The target is an archaeal hydrogenase maturation protease: MRSILIFGVGNRILGDDGAGSIAAERLSHLSGEGIEIIDAGTSLYYYLWPLVYEERLPDEIIIMDIMVGEKPGTLHLLDFPQMGKGFLSTHLFPDTDLFRRISGRNVSIKFLLCEVGEYEKIFTENLSENGRCCVEKMVDFIENYIKKIK

The starting design is a 67-residue minibinder: MTFKERIRRFFEKQIRRFARESGNPEIAEILRANLPAILNPGTRSAEEVEEAKPHFGPFMRWLRKHR

Backbone model:
């Protein structure tokens, strides 16, 4: 892989919903030399739409987020087509046109999703134990992923 | 140049085009004033980000149709 964009998504004032954003912030020190790690918060699509028009594109995009699931801390790594049906992230309601247009330009799009169990969007900046676990799991996964590339 | 800087420059260029084509120079000022909240959510409150987004609706629709 020559160039990789890694986005963390989520709303930090809605509890565990912010886990992907927090993970990206913790990983930001690894940016450099073809790897860029972006805390996108709730603005992911604003970062993605320009890529439809840019001449130079990354080889790969990884999007970190949580999902509802019964086994907290379980990671899934899914390609864009596999994400389309059957997986629910509250931040990634598919603008399938956007993802399709980017992927059609030879960009690999992957979703790193961590199960947090049942969660509610409550107004807090605090993570539950499950949310903290998911932050650690996503950070560890990305750190190891980057080491294997470098 | 970082990815964020590339995206910021992209939006600034397209905002100028949008304002010119719409005949509304004031829209460029509004969009530029709100762009930092959109592109720096980790340093801004969620309320600031959500308050900034509505300004971008017409611009984003234009961008998707004119490119």
């Amino acid at each position: 892989m020559r160039s990789i964009l890694i986005f963390g998504v989520g709303n930090r004032i809605l509890g565990d919903d912010g886990a992907g954003s927090i993970a990206a912030e913790r990983l930001s020190h690894l940016s450099g030399e073809g790897i860029e790690i972006i805390d996108a918060g709730t603005s992911l699509y604003y970062y993605l739409w320009p890529l439809v028009y840019e001449e130079r594109l990354p080889d790969e995009i990884i999007i970190m987020d949580i999902m509802v699931g019964e086994k907290p801390g379980t990671l899934h790594l899914l390609d864009f087509p596999q994400m389309g049906k059957g997986f629910l992230s509250t931040h990634l309601f598919p603008d399938t046109d956007l993802f399709r247009r980017i992927s059609g330009r030879n960009v690999s799009i992957k979703f790193l999703l961590c199960e947090v169990g049942e969660y509610e969007k409550i107004f807090t900046e605090n993570l539950s134990e499950n949310g903290r676990c998911c932050v650690e799991k996503m950070v560890d996964f990305i750190e190891n992923y980057i080491k294997k590339i470098k | 140049m970082t990815f964020k800087e590339r995206i910021r420059r992209f939006f600034e260029k397209q905002i100028r085009r949008f304002a010119r084509e719409s005949g509304n120079p004031e829209i460029a000022e509004i969009l530029r004033a709100n762009l930092p909240a959109i592109l720096n959510p980790g340093t801004r409150s969620a309320e600031e980000v959500e308050e900034a987004k509505p300004h971008f609706g017409p611009f984003m629709r234009w961008l998707r149709k004119h490119r």

Every structure and every verdict on binding here comes from a prediction, not a measurement.

## Trial 1: Position 10

Is tyrosine in place of the binder's Phe10 worth keeping? No, predicted binding declines. Phenylalanine, on the first helix, rests against the target's Pro50 and Tyr53. Tyrosine keeps only Pro50, and binder Leu63 also loses its packing against Tyr53, so the added hydroxyl may unsettle this patch.

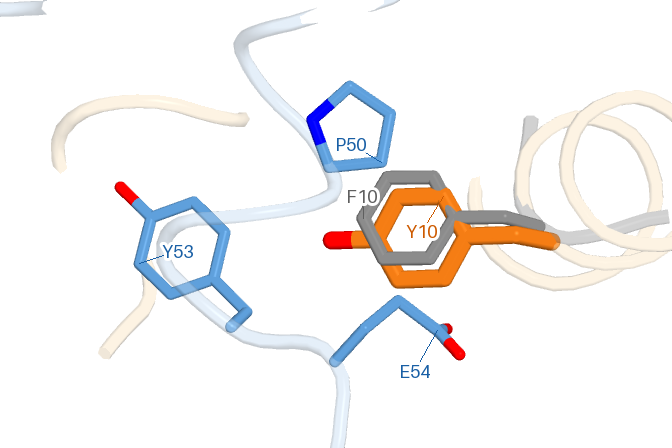
Tyrosine (orange) in place of Phe10 (gray), with target Pro50, Tyr53 and Glu54 in blue. The close-ups each come from a single predicted structure, whose polar contacts are dashed; a bond that most other predictions lack is treated as absent in the text.

## Trial 2: Position 42

True or false: serine in place of the binder's Gly42 favors binding? True, the prediction says. This loop glycine only grazes the target's Asp39. Serine meets target Arg12 and hydrogen-bonds to Ser21 and Asp39, a polar cluster that seems to suit a small hydroxyl. The change carries forward.

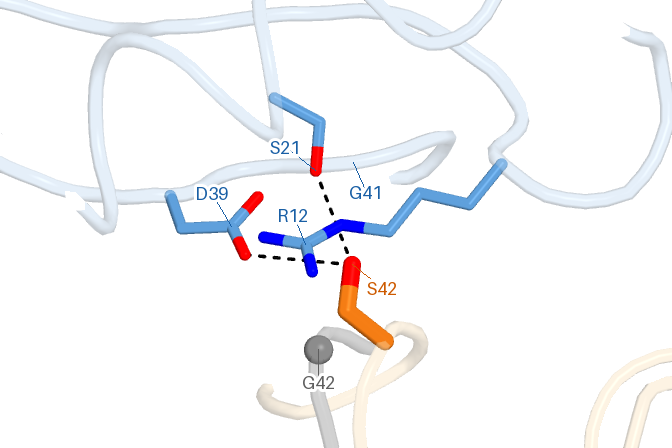
Serine in place of Gly42, with target Arg12, Ser21 and Asp39.

## Trial 3: Positions 41 and 63

Is a binder with glutamate in place of Pro41 and lysine in place of Leu63 an upgrade or a downgrade? A large predicted downgrade. The loop proline touches target Ser43 and the third-helix leucine touches target Tyr53. Charges may suit these spots poorly, but the variant yields no reliable pose to inspect.

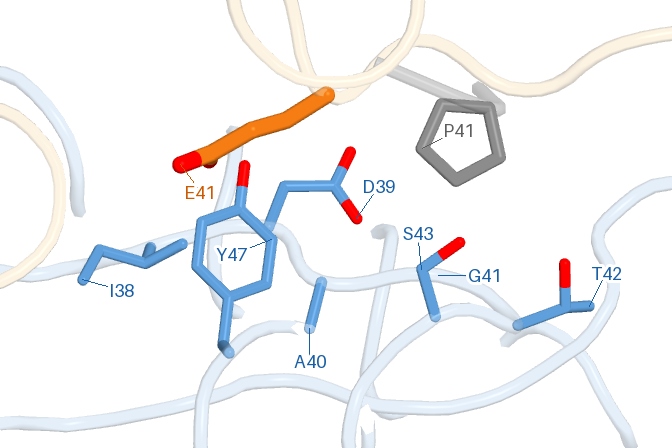
Glutamate in place of Pro41, overlaid on the earlier pose near target Gly41, Thr42 and Ser43.

## Trial 4: Position 41

With phenylalanine in place of the binder's Pro41, is binding tightened or loosened? Greatly loosened, in the model. The ring trades target Ser43 for Thr42 and His91, the binder shifts, and its Ser42 loses its hydrogen bonds. Compact, rigid proline probably keeps this loop seated.

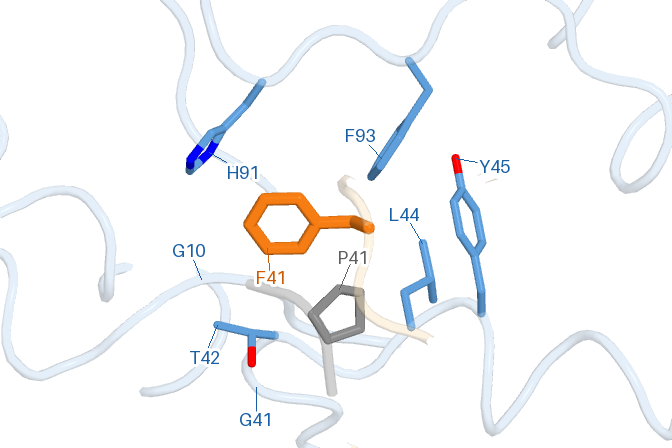
Phenylalanine in place of Pro41 near target Thr42 and His91, with the old binder overlaid on the new pose.

## Trial 5: Positions 38 and 39

How do valine in place of the binder's Ile38 and methionine in place of Leu39 rate for affinity? About neutral, by prediction. These second-helix positions keep their backbone hydrogen bonds to target Ser43 and Tyr47 and their packing against Tyr46 and Tyr47. Similar hydrophobic side chains appear tolerated, but neither change is kept.

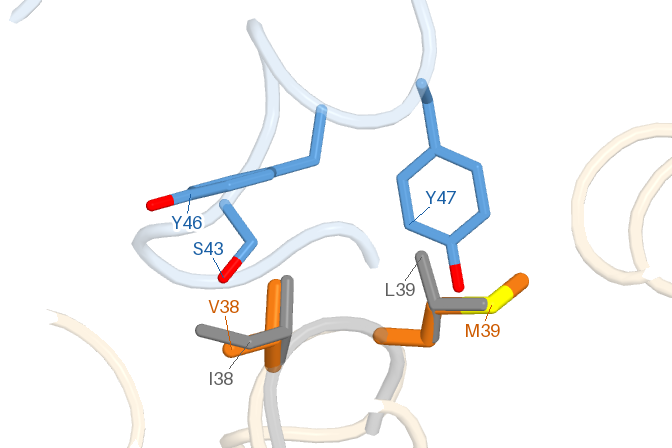
Valine and methionine in place of Ile38 and Leu39, with target Ser43, Tyr46 and Tyr47.

## Trial 6: Positions 6 and 11

Would glutamine in place of the binder's Arg6 and arginine in place of Phe11 be worth adopting? No, predicted binding falls sharply. Arg6 forms a salt bridge with target Glu54, while Phe11 covers target Tyr46 and Pro50. Removing one charge or burying another could hurt, though no dependable pose emerges to say which.

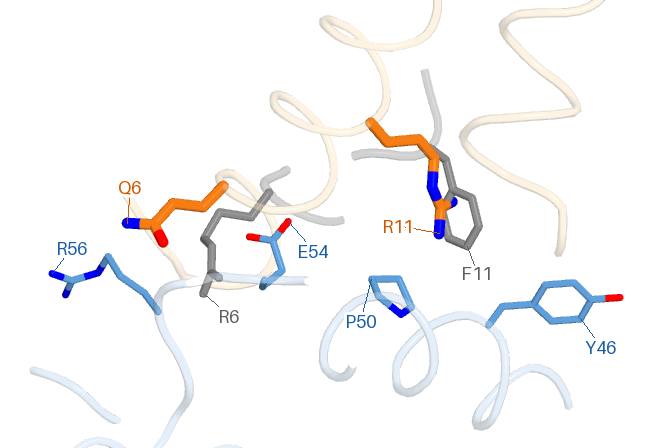
Glutamine and arginine in place of Arg6 and Phe11, overlaid on the earlier pose with target Tyr46, Pro50, Glu54 and Arg56.

## Trial 7: Positions 3 and 67

True or false: glutamate in place of the binder's Phe3, with methionine in place of Arg67, favors binding? False; modelled binding is far worse. Phe3 nestles among the target's Leu5, Phe7, Ile38, Tyr47 and Leu51, while the terminal Arg67 touches target Tyr53. A charge in that greasy pocket is the likelier culprit, but the variant cannot be placed with confidence.

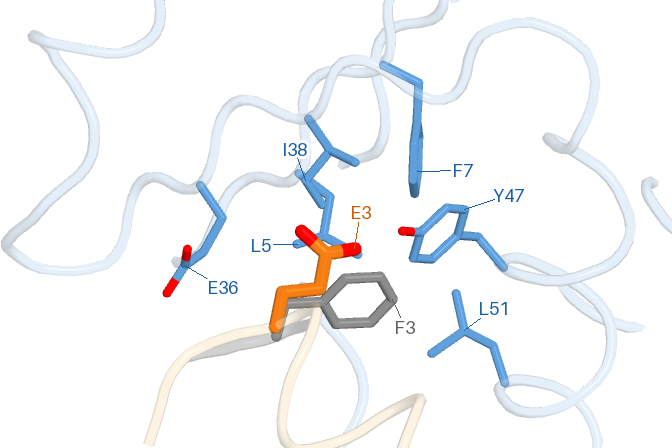
Glutamate in place of Phe3, overlaid on the earlier pose with target Leu5, Phe7, Ile38, Tyr47 and Leu51.

## Trial 8: Positions 56 and 63

Is a binder with valine in place of Phe56 and asparagine in place of Leu63 an upgrade or a downgrade? A steep computed downgrade. Valine still reaches target Tyr46, but asparagine gives up leucine's hold on target Tyr53. Both changes strip hydrophobic surface from the third helix, which may explain the drop.

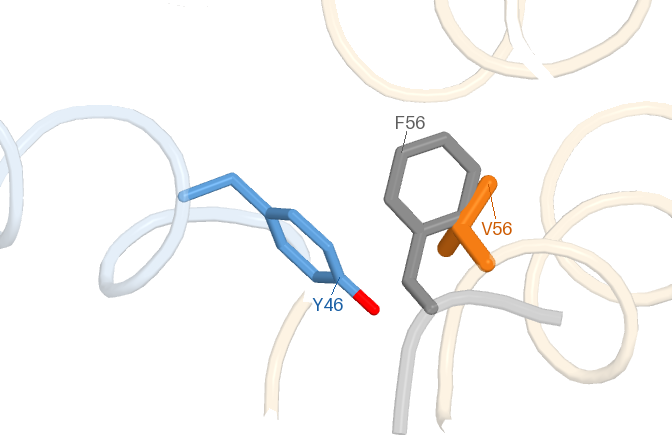
Valine in place of Phe56, with target Tyr46.

## Trial 9: Positions 6 and 60

Do lysine in place of the binder's Arg6 and leucine in place of Met60 tighten or loosen binding? They are predicted to loosen it greatly. Lysine keeps the charge but loses arginine's salt bridge to target Glu54 and hydrogen bond to the target's Arg56 backbone. Leucine retains target Tyr46 but misses Trp49. Reach and shape seem to matter.

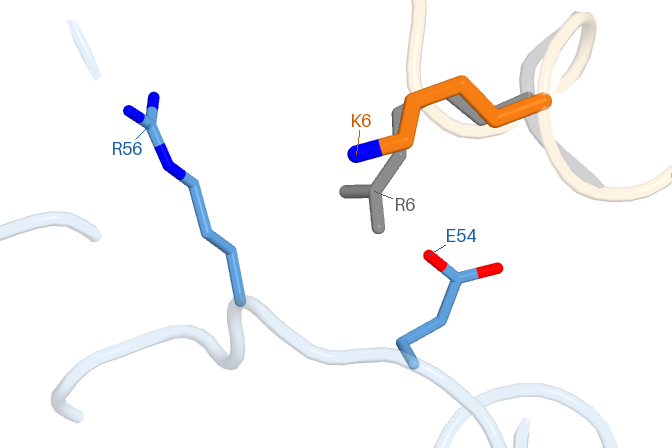
Lysine in place of Arg6, with target Glu54 and Arg56.

## Trial 10: Positions 11 and 67

Are methionine in place of the binder's Phe11 and leucine in place of Arg67 positive, negative or neutral for affinity? Negative, by prediction. Leucine maintains contact with target Tyr53, but methionine only brushes target Tyr46 and Pro50. A flat ring probably covers that surface better than a flexible chain.

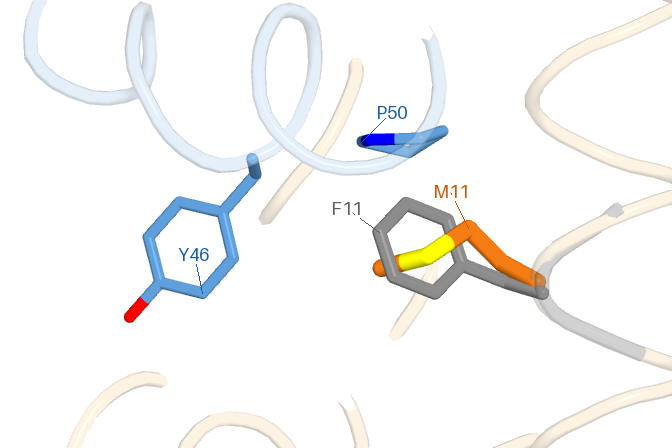
Methionine in place of Phe11, with target Tyr46 and Pro50.

## Trial 11: Positions 7 and 56

Are alanine in place of the binder's Ile7 and valine in place of Phe56 worth keeping? No, computed binding drops steeply. Alanine keeps target Tyr47 but loses Pro50, and valine has no lasting contact with target Tyr46. The binder shifts and its Arg6 salt bridge breaks, suggesting that the larger side chains brace the pose.

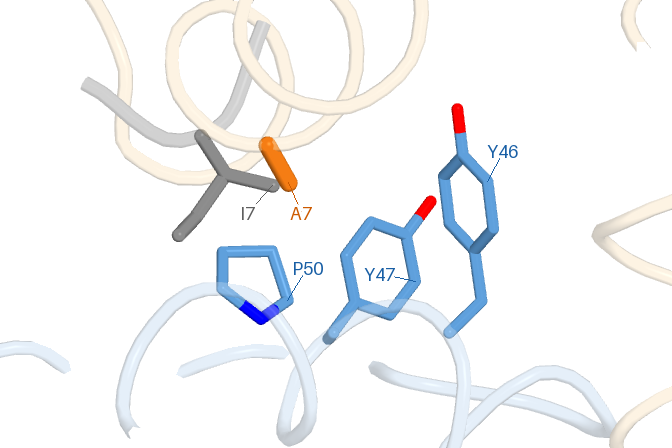
Alanine in place of Ile7, with target Tyr46, Tyr47 and Pro50.

## Trial 12: Positions 63 and 67

True or false: alanine in place of the binder's Leu63, with lysine in place of Arg67, improves on the best design so far? False; expected binding weakens. Lysine touches target Tyr53 as arginine does, but alanine scarcely reaches Tyr53 or Trp49, so lost bulk is the likelier cause.

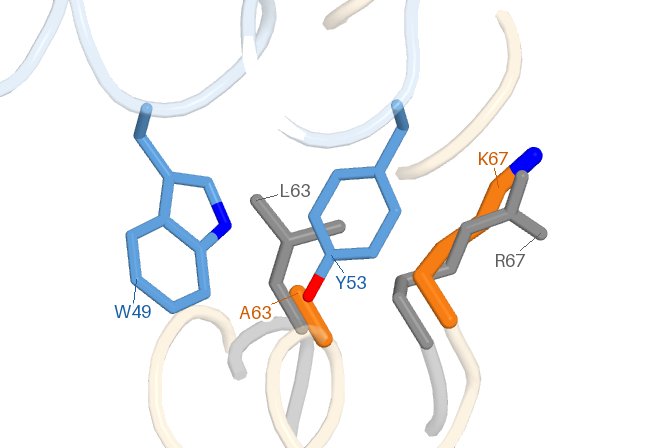
Alanine and lysine in place of Leu63 and Arg67, with target Trp49 and Tyr53.

## Trial 13: Positions 38 and 41

Is a binder with phenylalanine in place of Ile38 and tyrosine in place of Pro41 an upgrade or a downgrade? A major downgrade, as modelled. Tyrosine finds new target partners, including Thr42, His91 and Leu92, but the pose moves and the second helix loses contacts with target Ser43 and Tyr47. The new contacts apparently cannot repay that loss.

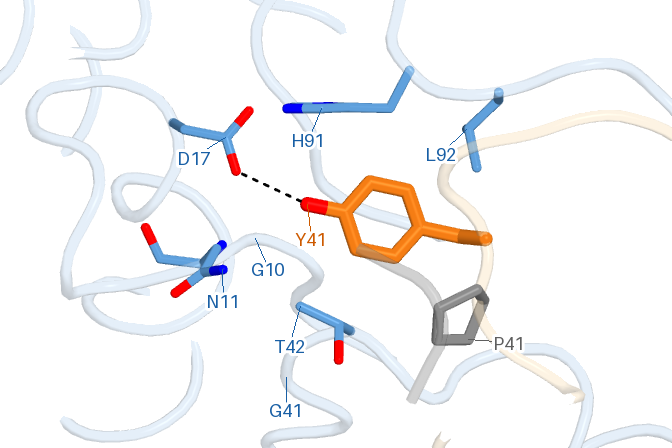
Tyrosine in place of Pro41 near target Thr42, His91 and Leu92, with the old binder overlaid on the new pose.

## Trial 14: Position 42

With alanine in place of the binder's Ser42, is binding tightened or loosened? Loosened, going by the prediction. Alanine touches target Asp39 but loses the hydrogen bonds to it and Ser21. Since only the hydroxyl is removed, this supports the idea that those bonds give serine its advantage.

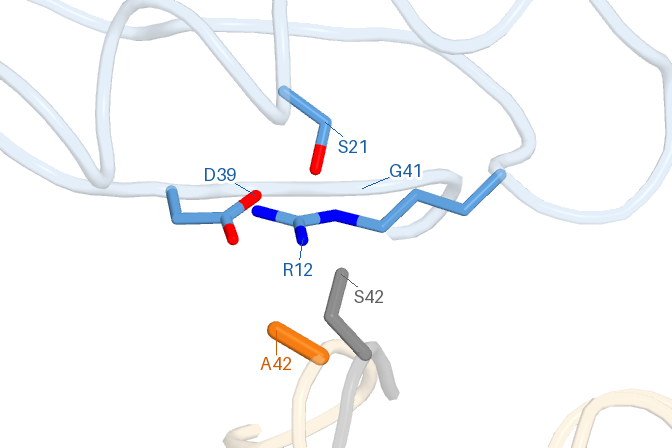
Alanine in place of Ser42, with target Arg12, Ser21 and Asp39.

## Trial 15: Positions 6 and 41

How do asparagine in place of the binder's Arg6 and valine in place of Pro41 rate for affinity? Strongly negative, as computed. Asparagine is short and neutral where arginine bridges to target Glu54, and valine lacks proline's rigidity beside target Ser43. Without a trustworthy pose, both explanations remain guesses.

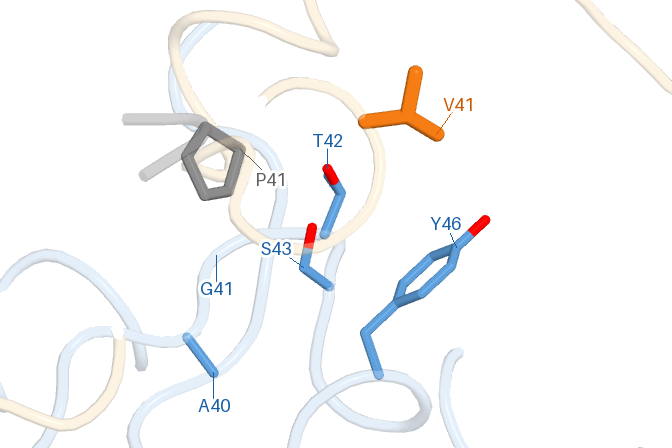
Valine in place of Pro41, overlaid on the earlier pose near target Gly41, Thr42 and Ser43.

## Trial 16: Positions 10 and 38

Would leucine in place of the binder's Phe10 and valine in place of Ile38 be worth adopting? No, predicted binding is far weaker. Leucine keeps target Pro50 but swaps Tyr53 for Glu54. Valine preserves its contacts and is tolerated in trial 5, so suspicion falls on the missing ring.

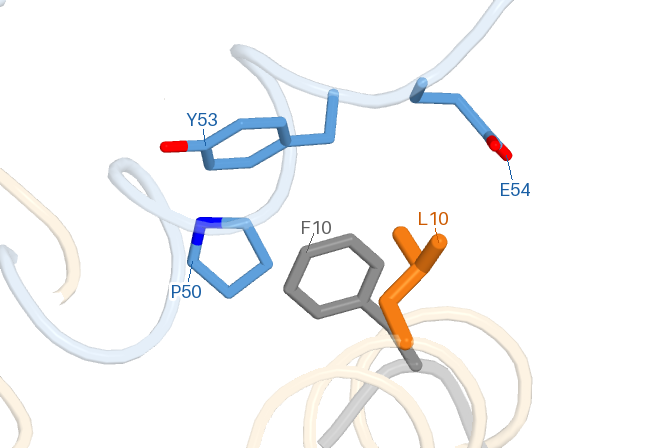
Leucine in place of Phe10, with target Pro50, Tyr53 and Glu54.

## Trial 17: Positions 11 and 64

True or false: tyrosine in place of the binder's Phe11, with glutamate in place of Arg64, favors binding? True, in the model. Tyrosine still covers target Tyr46 and Pro50 and adds a hydrogen bond to Tyr46's backbone. Where arginine leans on target Trp49, glutamate hydrogen-bonds to Trp49 and Tyr53 and forms a salt bridge with target Arg101. Either change could drive the gain, and both carry forward.

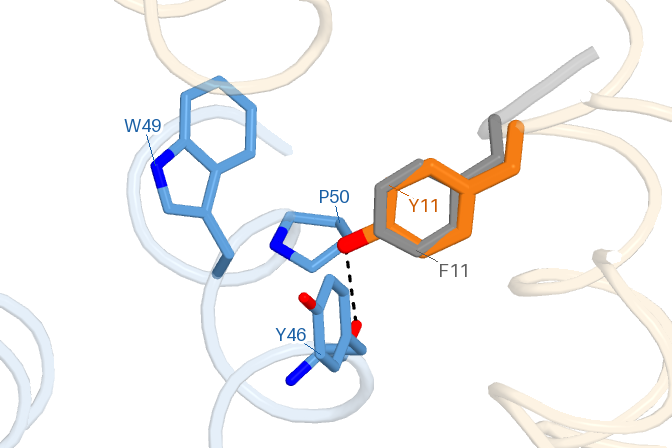
Tyrosine in place of Phe11, with target Tyr46, Trp49 and Pro50.

## Trial 18: Positions 10 and 67

Is a binder with tyrosine in place of Phe10 and glutamine in place of Arg67 an upgrade or a downgrade? A predicted upgrade, and both changes stay. Glutamine remains against target Tyr53 while removing a positive charge near target Arg101, plausibly easing repulsion. Phe10 by now rests on target Trp49 and Pro50; tyrosine keeps both and adds Glu54. The same tyrosine hurts in trial 1, so either its new surroundings suit it or glutamine outweighs its cost.

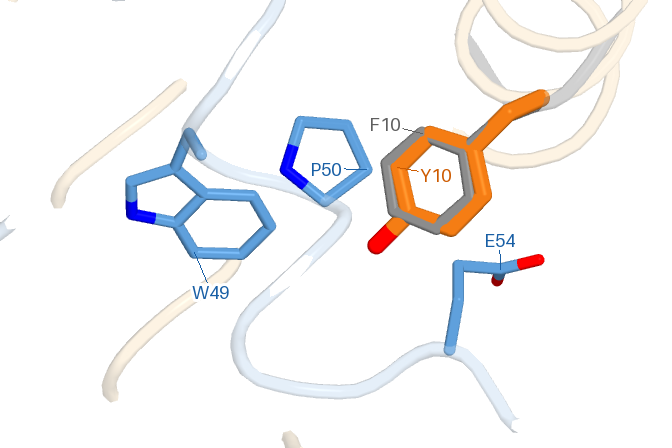
Tyrosine in place of Phe10, with target Trp49, Pro50 and Glu54.

## What this target wants

The best design overall carries Tyr10, Tyr11, Ser42, Glu64 and Gln67, and is predicted to bind far better than the start: MTFKERIRRYYEKQIRRFARESGNPEIAEILRANLPAILNPSTRSAEEVEEAKPHFGPFMRWLEKHQ

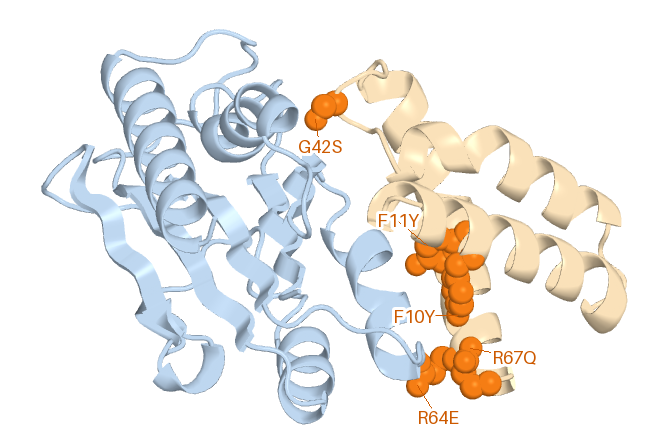
The final complex, with the target pale blue, the binder pale orange and the changed side chains as orange spheres.

The predictions favor broad hydrophobic cover of the target helix running from Tyr45 to Tyr53. On the binder, that means Phe3 in its pocket, aromatic rings at 10 and 11, and substantial nonpolar side chains at 7, 56, 60 and 63, though much of this evidence comes from paired changes. Positions 38 and 39 accept similar hydrophobic residues.

Around that core, they favor matched polar groups on the binder: arginine at 6 to reach the target's Arg56 backbone, serine at 42 for target Ser21 and Asp39, and glutamate at 64 with neutral glutamine at 67 near target Arg101. They argue against putting charges into the hydrophobic contacts, shrinking the core side chains, or replacing the binder's Pro41, especially with a bulky ring.